The target is a GIY-YIG nuclease family protein from Bacteroidota.

Target sequence: MNRTHKYFTYIITTRNIKLLYVGVTSNLKQRLIEHVTGKRGGYTQRYQCHYLLYFEEFKYIDKAIKREKELKGWSKKKKFALIQTKNPQLKFLNDEILSQ

Starting antibody Fv, with heavy (HC) and light (LC) chains each numbered sequentially: VH: QVQLVQSGGEVKKPGASVKVSCKASGYTDDFNHYSWVRQAPGQGLEWMGWINENVDLQNYEQKFQGRVTMTTDTSTGTAYMELRSLTSDDTAVYYCARWENPVHTFTTHYGPAVWGQGTTVTVSS VL: DIQLTQSPDSLAVSLGERATINCKSSQSLLNSLTNRFYLAWYQQKPGQPPKLLIYWASTRASGVPDRFSGSGSGTDFTLTISSLQAEDVAVYYCQQTVSPPSTFGGGTKVDIK

Here is the predicted structure of the unmutated complex.
Amino acid sequence: MNRTHKYFTYIITTRNIKLLYVGVTSNLKQRLIEHVTGKRGGYTQRYQCHYLLYFEEFKYIDKAIKREKELKGWSKKKKFALIQTKNPQLKFLNDEILSQ
Amino acid sequence: QVQLVQSGGEVKKPGASVKVSCKASGYTDDFNHYSWVRQAPGQGLEWMGWINENVDLQNYEQKFQGRVTMTTDTSTGTAYMELRSLTSDDTAVYYCARWENPVHTFTTHYGPAVWGQGTTVTVSS
Amino acid sequence: DIQLTQSPDSLAVSLGERATINCKSSQSLLNSLTNRFYLAWYQQKPGQPPKLLIYWASTRASGVPDRFSGSGSGTDFTLTISSLQAEDVAVYYCQQTVSPPSTFGGGTKVDIK
């Protein structure tokens, strides 16, 4: 079955939850694996930024990309306020996604 | 093993303040999320609020807003809860609880909530 | 705020028999992000802090005996002790963590009949 109906805008963090990275993907599970293994390189590899705090699902990629750009423009405080609406304990969600 | 050890019981006069400490030991994660819960004699558990040191944020239950301050000290691994303007209604056992977020491997394991032993605060005239 | 109503307030069960405790919430405890029910069960013995038994409605915490199980969905949840032991005499609380304030149920006292 084709999974092209699902696109995700997501927020990952460092182990100590001090840095945030916003990304977009059509496959959240695979993207998280790539972040953990360092396959993506750059900022997320340098800072070990691969712990999932939040995501939103979209039917269309253009909406996911628009949301990504919007969130990237937000302050860190505003991003945490959004995260807390659905993840108030700031738990890392990786296990829940990867176990799917 | 992880442990939370709280400061000893206290007797206070109405109008005073109390500051309860909660020292964490044995933790290997960097997740510093503490909840505070109290229990009046013969009553149920009442959530007071939480603090997350990692993001420098607090969330207090409405009835405590303005009277409570929750803080942490990363250098000692200690969380604090200060309750001001005490009345006899504040007589309770005060518990700290820490949520774990262990992330040592690719697969994240969830640990159970860990609770301190409780600190009895008695407010009497 | 989410209200949690536990029933019964107290329960007397013969040793080795099944004890059933209910927790009903005023609104769904489904977390839309993780698709899990953020309902926990705690055991509290006299003079002791609460001990986590169950989280996500049905997942047993580490070191908790198999006789403890959680079930339910939406707004209706159940803690079951399949064969009551003497050491299970305690007060049991449910708690929701889907939204602050992270409210508790009123408690259910379990005794040996």

All structures and binding outcomes here are computed predictions rather than measurements.

The first candidate, HC p.His33Arg / LC p.Pro100Lys, is predicted to bind more tightly than the starting design. HC His33 rests against target Gln89, whereas the longer arginine hydrogen-bonds to the backbone of target Gln89 and Leu90. LC Lys100 only grazes target Pro88, where the proline packed. Arginine suits exposed backbone carbonyls and is a plausible contributor, though neither change is tested alone. Both carry forward.

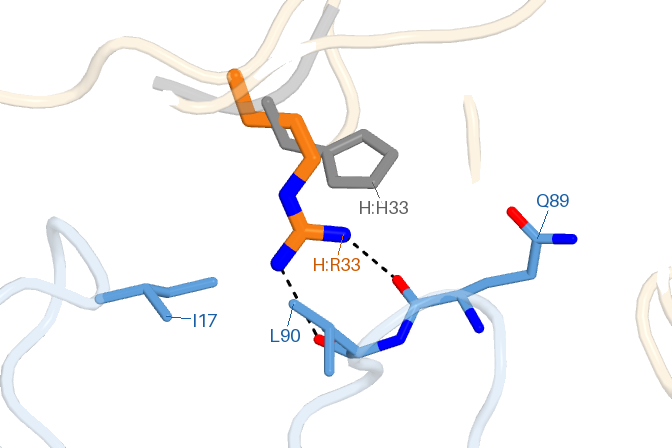
HC p.His33Arg near target Ile17, Gln89 and Leu90, with the old binder overlaid on the new pose, the old side chain gray, the new orange and target residues blue. Only one of the repeated predictions is pictured each time, with dashes for its possible hydrogen bonds; some don't hold up in repeat predictions, and the text doesn't count them.

HC p.Arg33Asn / p.Thr107Ser leaves predicted affinity about level with the best design so far. HC Asn33 keeps the bond to the target's Gln89 backbone but no longer reaches Leu90. At HC 107, packing against target Asp95 gives way to a bond from the binder's backbone. Neither change is kept.

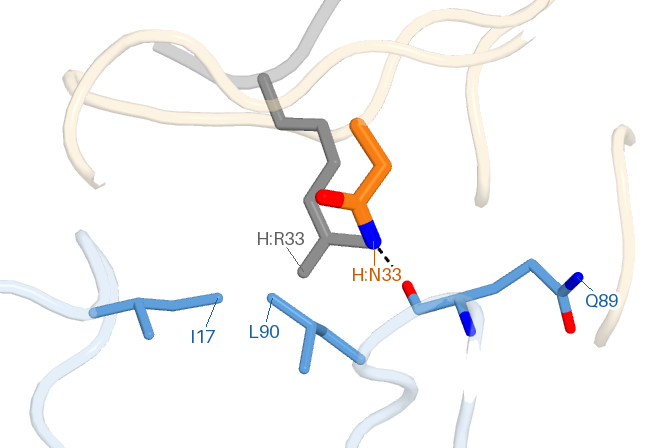
HC p.Arg33Asn beside target Ile17, Gln89 and Leu90.

The HC p.Phe106His / p.Thr107Ser form is modelled to grip the target more tightly. Histidine preserves a ring against target Val36 while exchanging target Tyr51 for the polar Asn94. HC Ser107 still lies against target Asp95 and adds a hydrogen bond to the target's Phe92 backbone. Smaller, more polar side chains may suit this patch, and the pair joins the best design so far.

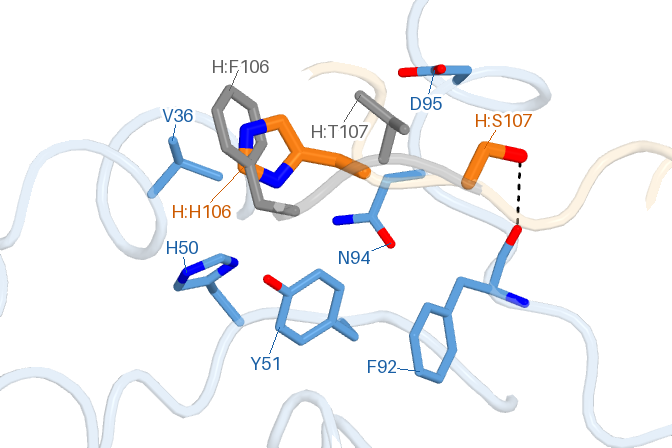
HC p.Phe106His / p.Thr107Ser among target Val36, Tyr51, Phe92, Asn94 and Asp95.

With HC p.Phe31Asn / p.Glu100Tyr, predicted binding holds steady. HC Phe31 covers target Arg15 and Phe92, while asparagine only brushes that arginine. New contacts to it from HC Asp30 and HC Pro102 may compensate. Neither side chain at HC 100 engages the target consistently here, and the candidate is set aside.

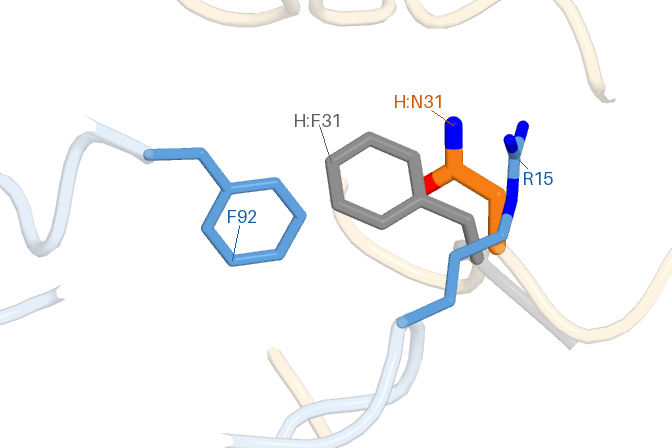
HC p.Phe31Asn with target Arg15 and Phe92.

HC p.Val103Gly / LC p.Val98Ile yields a binder computed to be roughly equivalent to the best design so far. HC Val103 has no stable contact to lose at this stage, and either side chain at LC 98 merely skims target Pro88. Both positions appear peripheral, and the valines stay.

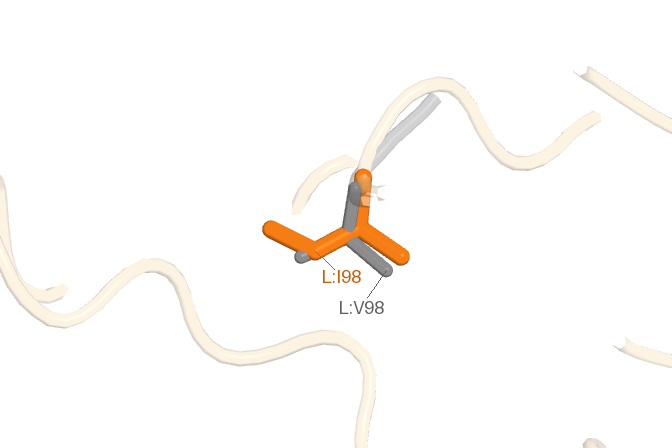
LC p.Val98Ile, with no target residue near enough to draw.

Once HC p.Arg33Tyr / LC p.Thr34Val is present, the binder's hold is expected to loosen sharply. Tyrosine leans on target Gln89 but forfeits arginine's bonds to the target backbone, and HC Trp50 also loses its grip on that glutamine. LC Val34 retains packing against target Leu93 and Glu96, though a backbone bond to target Gln100 goes. The disruption around HC 33 seems the likelier cause. The pair is discarded.

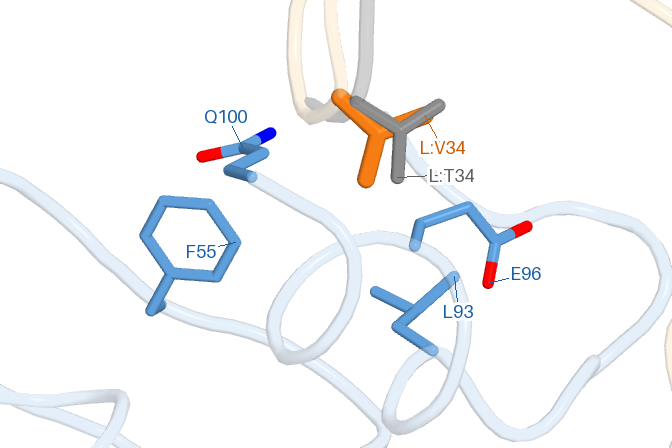
LC p.Thr34Val near target Phe55, Leu93, Glu96 and Gln100.

HC p.Ser107Thr / LC p.Ser32Tyr likely makes a looser binder, according to the prediction. Restoring threonine removes the bond to the target's Phe92 backbone, perhaps because its extra methyl group restricts how the hydroxyl can point. LC Tyr32 loses serine's faint contact with target Lys86 and finds no replacement. Either change could be responsible, and neither is retained.

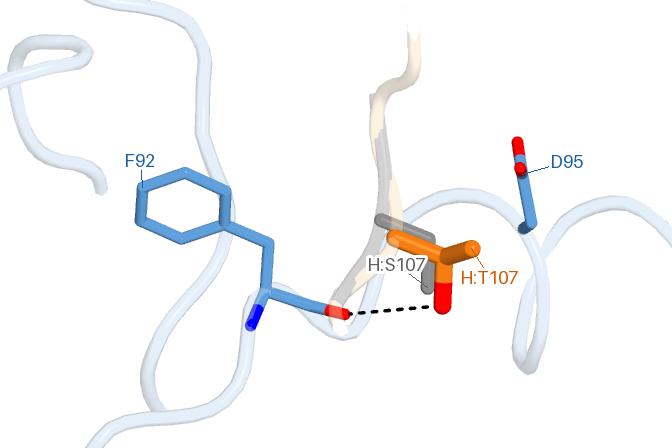
HC p.Ser107Thr beside target Phe92 and Asp95.

HC p.Asp30Thr / p.Arg33Thr lowers predicted affinity greatly. HC 30 shifts from target Asn16 to Arg15, while HC Thr33 scarcely reaches target Gln89 and makes none of arginine's bonds. As with tyrosine at this position, the bond between HC Trp50 and target Gln89 disappears. This suggests that HC 33 needs a donor able to reach the target backbone, as arginine and asparagine do. Both changes are dropped.

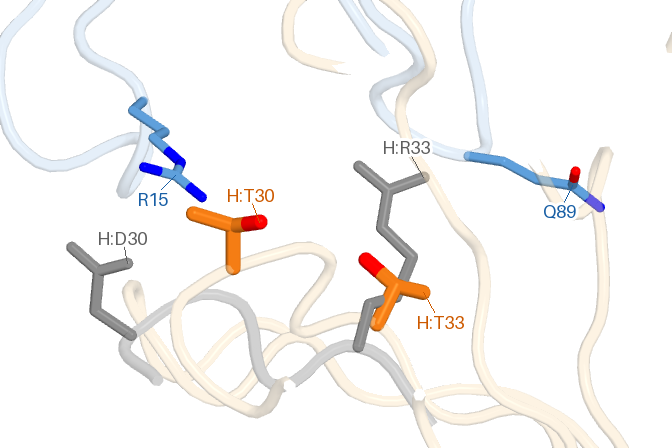
HC p.Asp30Thr / p.Arg33Thr near target Arg15 and Gln89, with the old binder overlaid on the new pose.

The LC p.Ser32Gly / p.Lys100Gly form is predicted to grip about as tightly as the best design so far. LC Ser32 only grazes target Lys86, and LC Lys100 is similarly loose against target Gln84, Pro88 and Gln89, so removing these side chains probably costs little. A new bond from the LC Gly100 backbone to target Gln89 brings no clear net gain, and the candidate is not adopted.

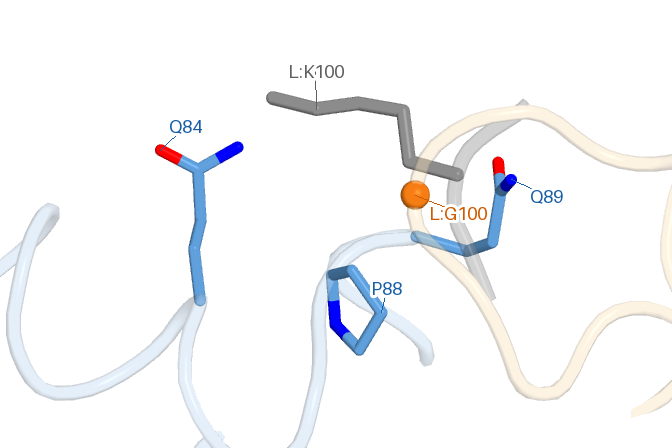
LC p.Lys100Gly with target Gln84, Pro88 and Gln89.

With LC p.Leu33Tyr / p.Ser102Gly, modelled binding weakens markedly. LC Leu33 nestles among target Tyr54, Phe55, Lys86 and Leu93, a largely hydrophobic site. Tyrosine gains a bond to the target's Phe55 backbone but loses Tyr54, while LC Asn31 loses its bond to the target's Lys86 backbone. Contacts from LC Tyr38 and LC Trp56 to target Glu96 also go. Since LC 102 hardly meets the target either way, the larger ring probably unsettles its neighbours. Neither change survives.

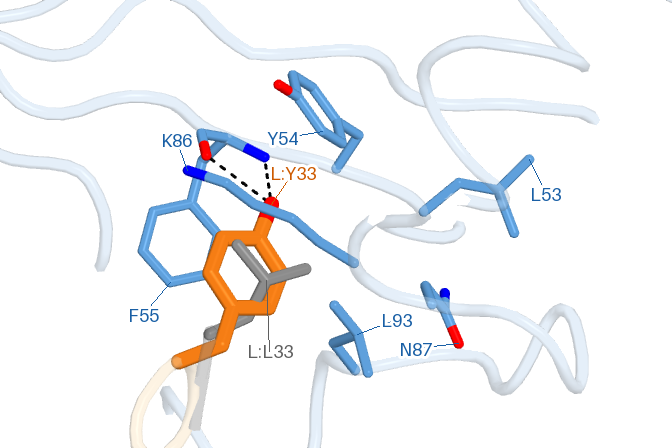
LC p.Leu33Tyr among target Tyr54, Phe55, Lys86 and Leu93.

LC p.Ser32Trp / p.Ser99Trp yields a binder computed to be looser. LC Trp32 makes fuller contact with target Lys86 than serine does, but LC 99 loses the bond from its backbone to target Gln89. A bulky side chain can displace its own backbone, which may outweigh the added packing. Both serines remain.

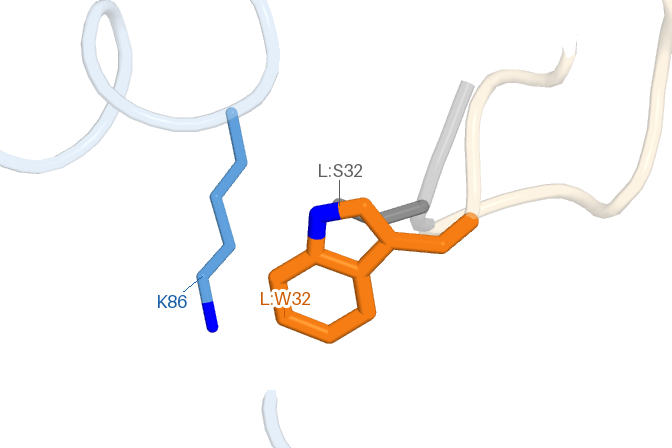
LC p.Ser32Trp beside target Lys86.

Given HC p.Ser107Asn / LC p.Thr97Asp, the hold on the target is expected to loosen. Aspartate turns threonine's hydrogen bond with target Lys91 into a salt bridge and also bonds to target Gln89. HC Asn107, however, loses the bond to the target's Phe92 backbone and most contact with Asp95. That loss, or the cost of stripping water from a new charge, may exceed the gains. The pair is rejected.

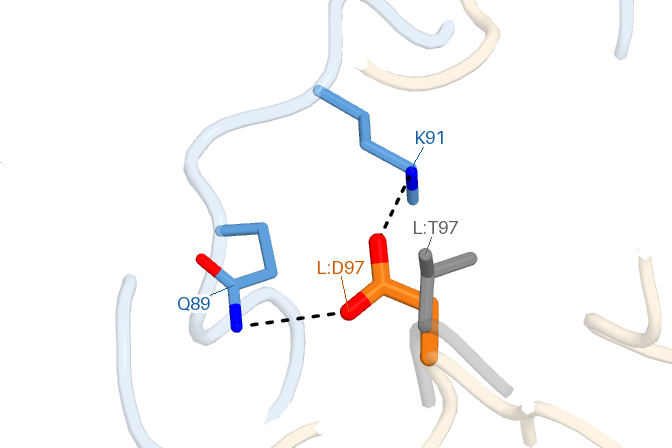
LC p.Thr97Asp with target Gln89 and Lys91.

HC p.His106Ser / LC p.Leu33Trp is predicted to make a much looser binder. Serine gives up histidine's contacts with target Val36 and Asn94. Tryptophan keeps leucine's partners, adds target Asn87 and bonds to the target's Phe55 backbone, yet LC Asn31 again loses its bond to target Lys86. The recurrence suggests crowding by large rings at LC 33, although the missing histidine may matter too. Neither change carries forward.

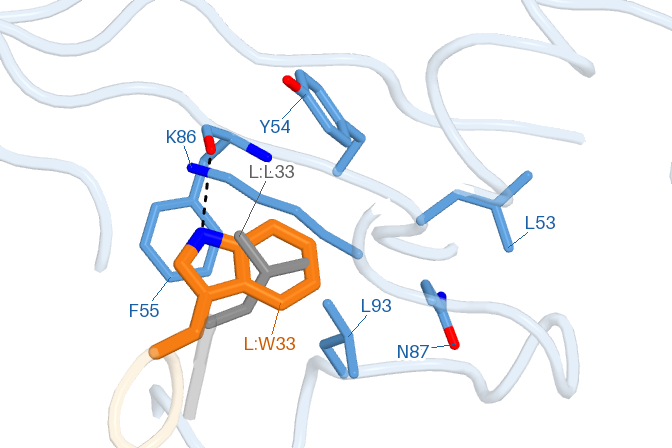
LC p.Leu33Trp among target Tyr54, Phe55, Lys86, Asn87 and Leu93.

HC p.Gly111Pro / LC p.Ser32Glu lowers computed affinity. Glutamate converts a faint contact with target Lys86 into a salt bridge, while proline loses glycine's light touch on target Lys91. Elsewhere, heavy-chain contacts with target Arg15, Asn16 and Gln89 fall away. Proline's rigid backbone may shift the neighbouring loops, but the contacts do not establish the cause. The best design so far stands.

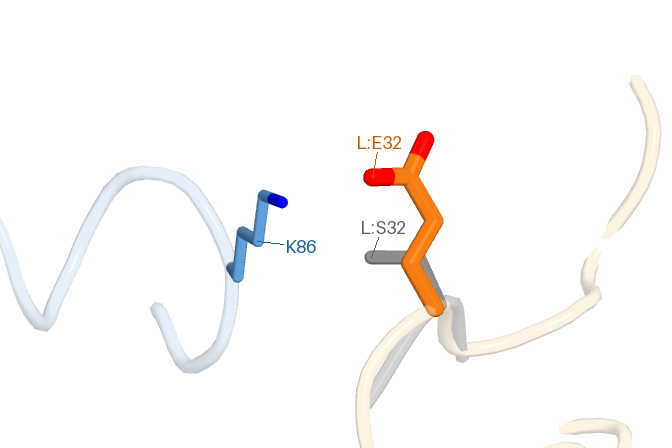
LC p.Ser32Glu beside target Lys86.

The HC p.Asn52Ile / LC p.Thr34Val form is modelled to grip more tightly. HC Asn52 only brushes target Asn16, whereas isoleucine settles against target Ile17. Valine replaces threonine's hydroxyl with a methyl and adds target Phe55 to its contacts with Leu93 and Glu96. Several hydrogen bonds are lost, so better matching of nonpolar surfaces is the likely benefit. Both changes are kept, and valine's presence here points further to HC Tyr33 as the trouble in their earlier pairing.

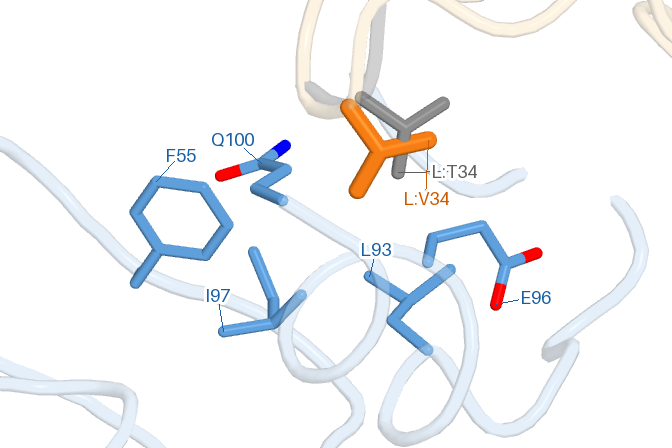
LC p.Thr34Val among target Phe55, Leu93, Glu96, Ile97 and Gln100.

With LC p.Thr97Ser / p.Ser99Thr, predicted binding holds steady. LC 97 still hydrogen-bonds to target Lys91, and the backbone of LC 99 still bonds to target Gln89. Exchanging these small hydroxyl residues seems to preserve what matters, and the best design so far is unchanged.

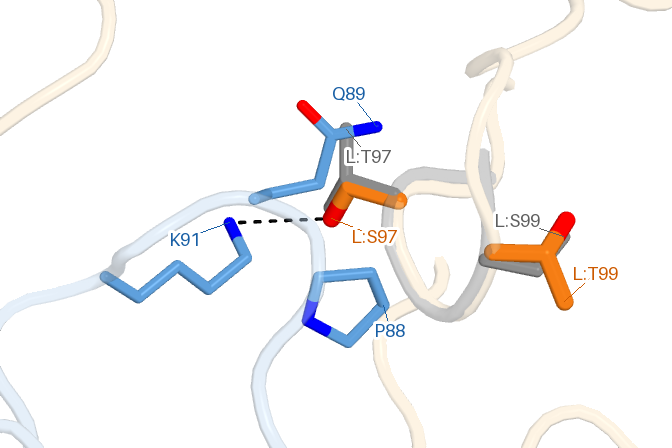
LC p.Thr97Ser / p.Ser99Thr near target Pro88, Gln89 and Lys91.

The best design overall carries HC p.His33Arg / p.Asn52Ile / p.Phe106His / p.Thr107Ser and LC p.Thr34Val / p.Pro100Lys. It is predicted to bind far better than the start, with a confidently modelled interface.

Final sequence: VH: QVQLVQSGGEVKKPGASVKVSCKASGYTDDFNRYSWVRQAPGQGLEWMGWIIENVDLQNYEQKFQGRVTMTTDTSTGTAYMELRSLTSDDTAVYYCARWENPVHTHSTHYGPAVWGQGTTVTVSS VL: DIQLTQSPDSLAVSLGERATINCKSSQSLLNSLVNRFYLAWYQQKPGQPPKLLIYWASTRASGVPDRFSGSGSGTDFTLTISSLQAEDVAVYYCQQTVSKPSTFGGGTKVDIK

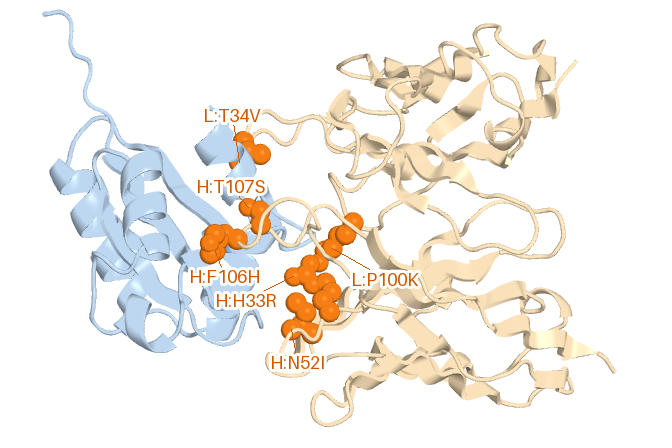
The final complex, with the target pale blue, the binder pale orange and side chains that differ from the start as orange spheres.

The predictions favor a binder that meets the target's Gln89 to Phe92 loop with well-placed hydrogen bonds. That means arginine at HC 33, with asparagine apparently tolerated, supported by HC Trp50 and small hydroxyl residues at LC 97 and LC 99. Serine is favored at HC 107, though its bond to target Phe92 is not among the final model's steady contacts. Around this loop, the predictions favor moderately sized nonpolar side chains: HC Ile52 on target Ile17, and LC Leu33 and LC Val34 on target Phe55 and Leu93. HC His106 supplies a ring against target Val36.

Because every change comes paired with another, these preferences remain inferences. The predictions argue against tyrosine or threonine at HC 33, large aromatics at LC 33 or LC 99, and possibly proline at HC 111, while HC 103, LC 98 and LC 100 look permissive. New salt bridges to target Lys86 or Lys91 bring no net predicted benefit in candidates that also lose existing hydrogen bonds, so preserving the fit around the loop comes first.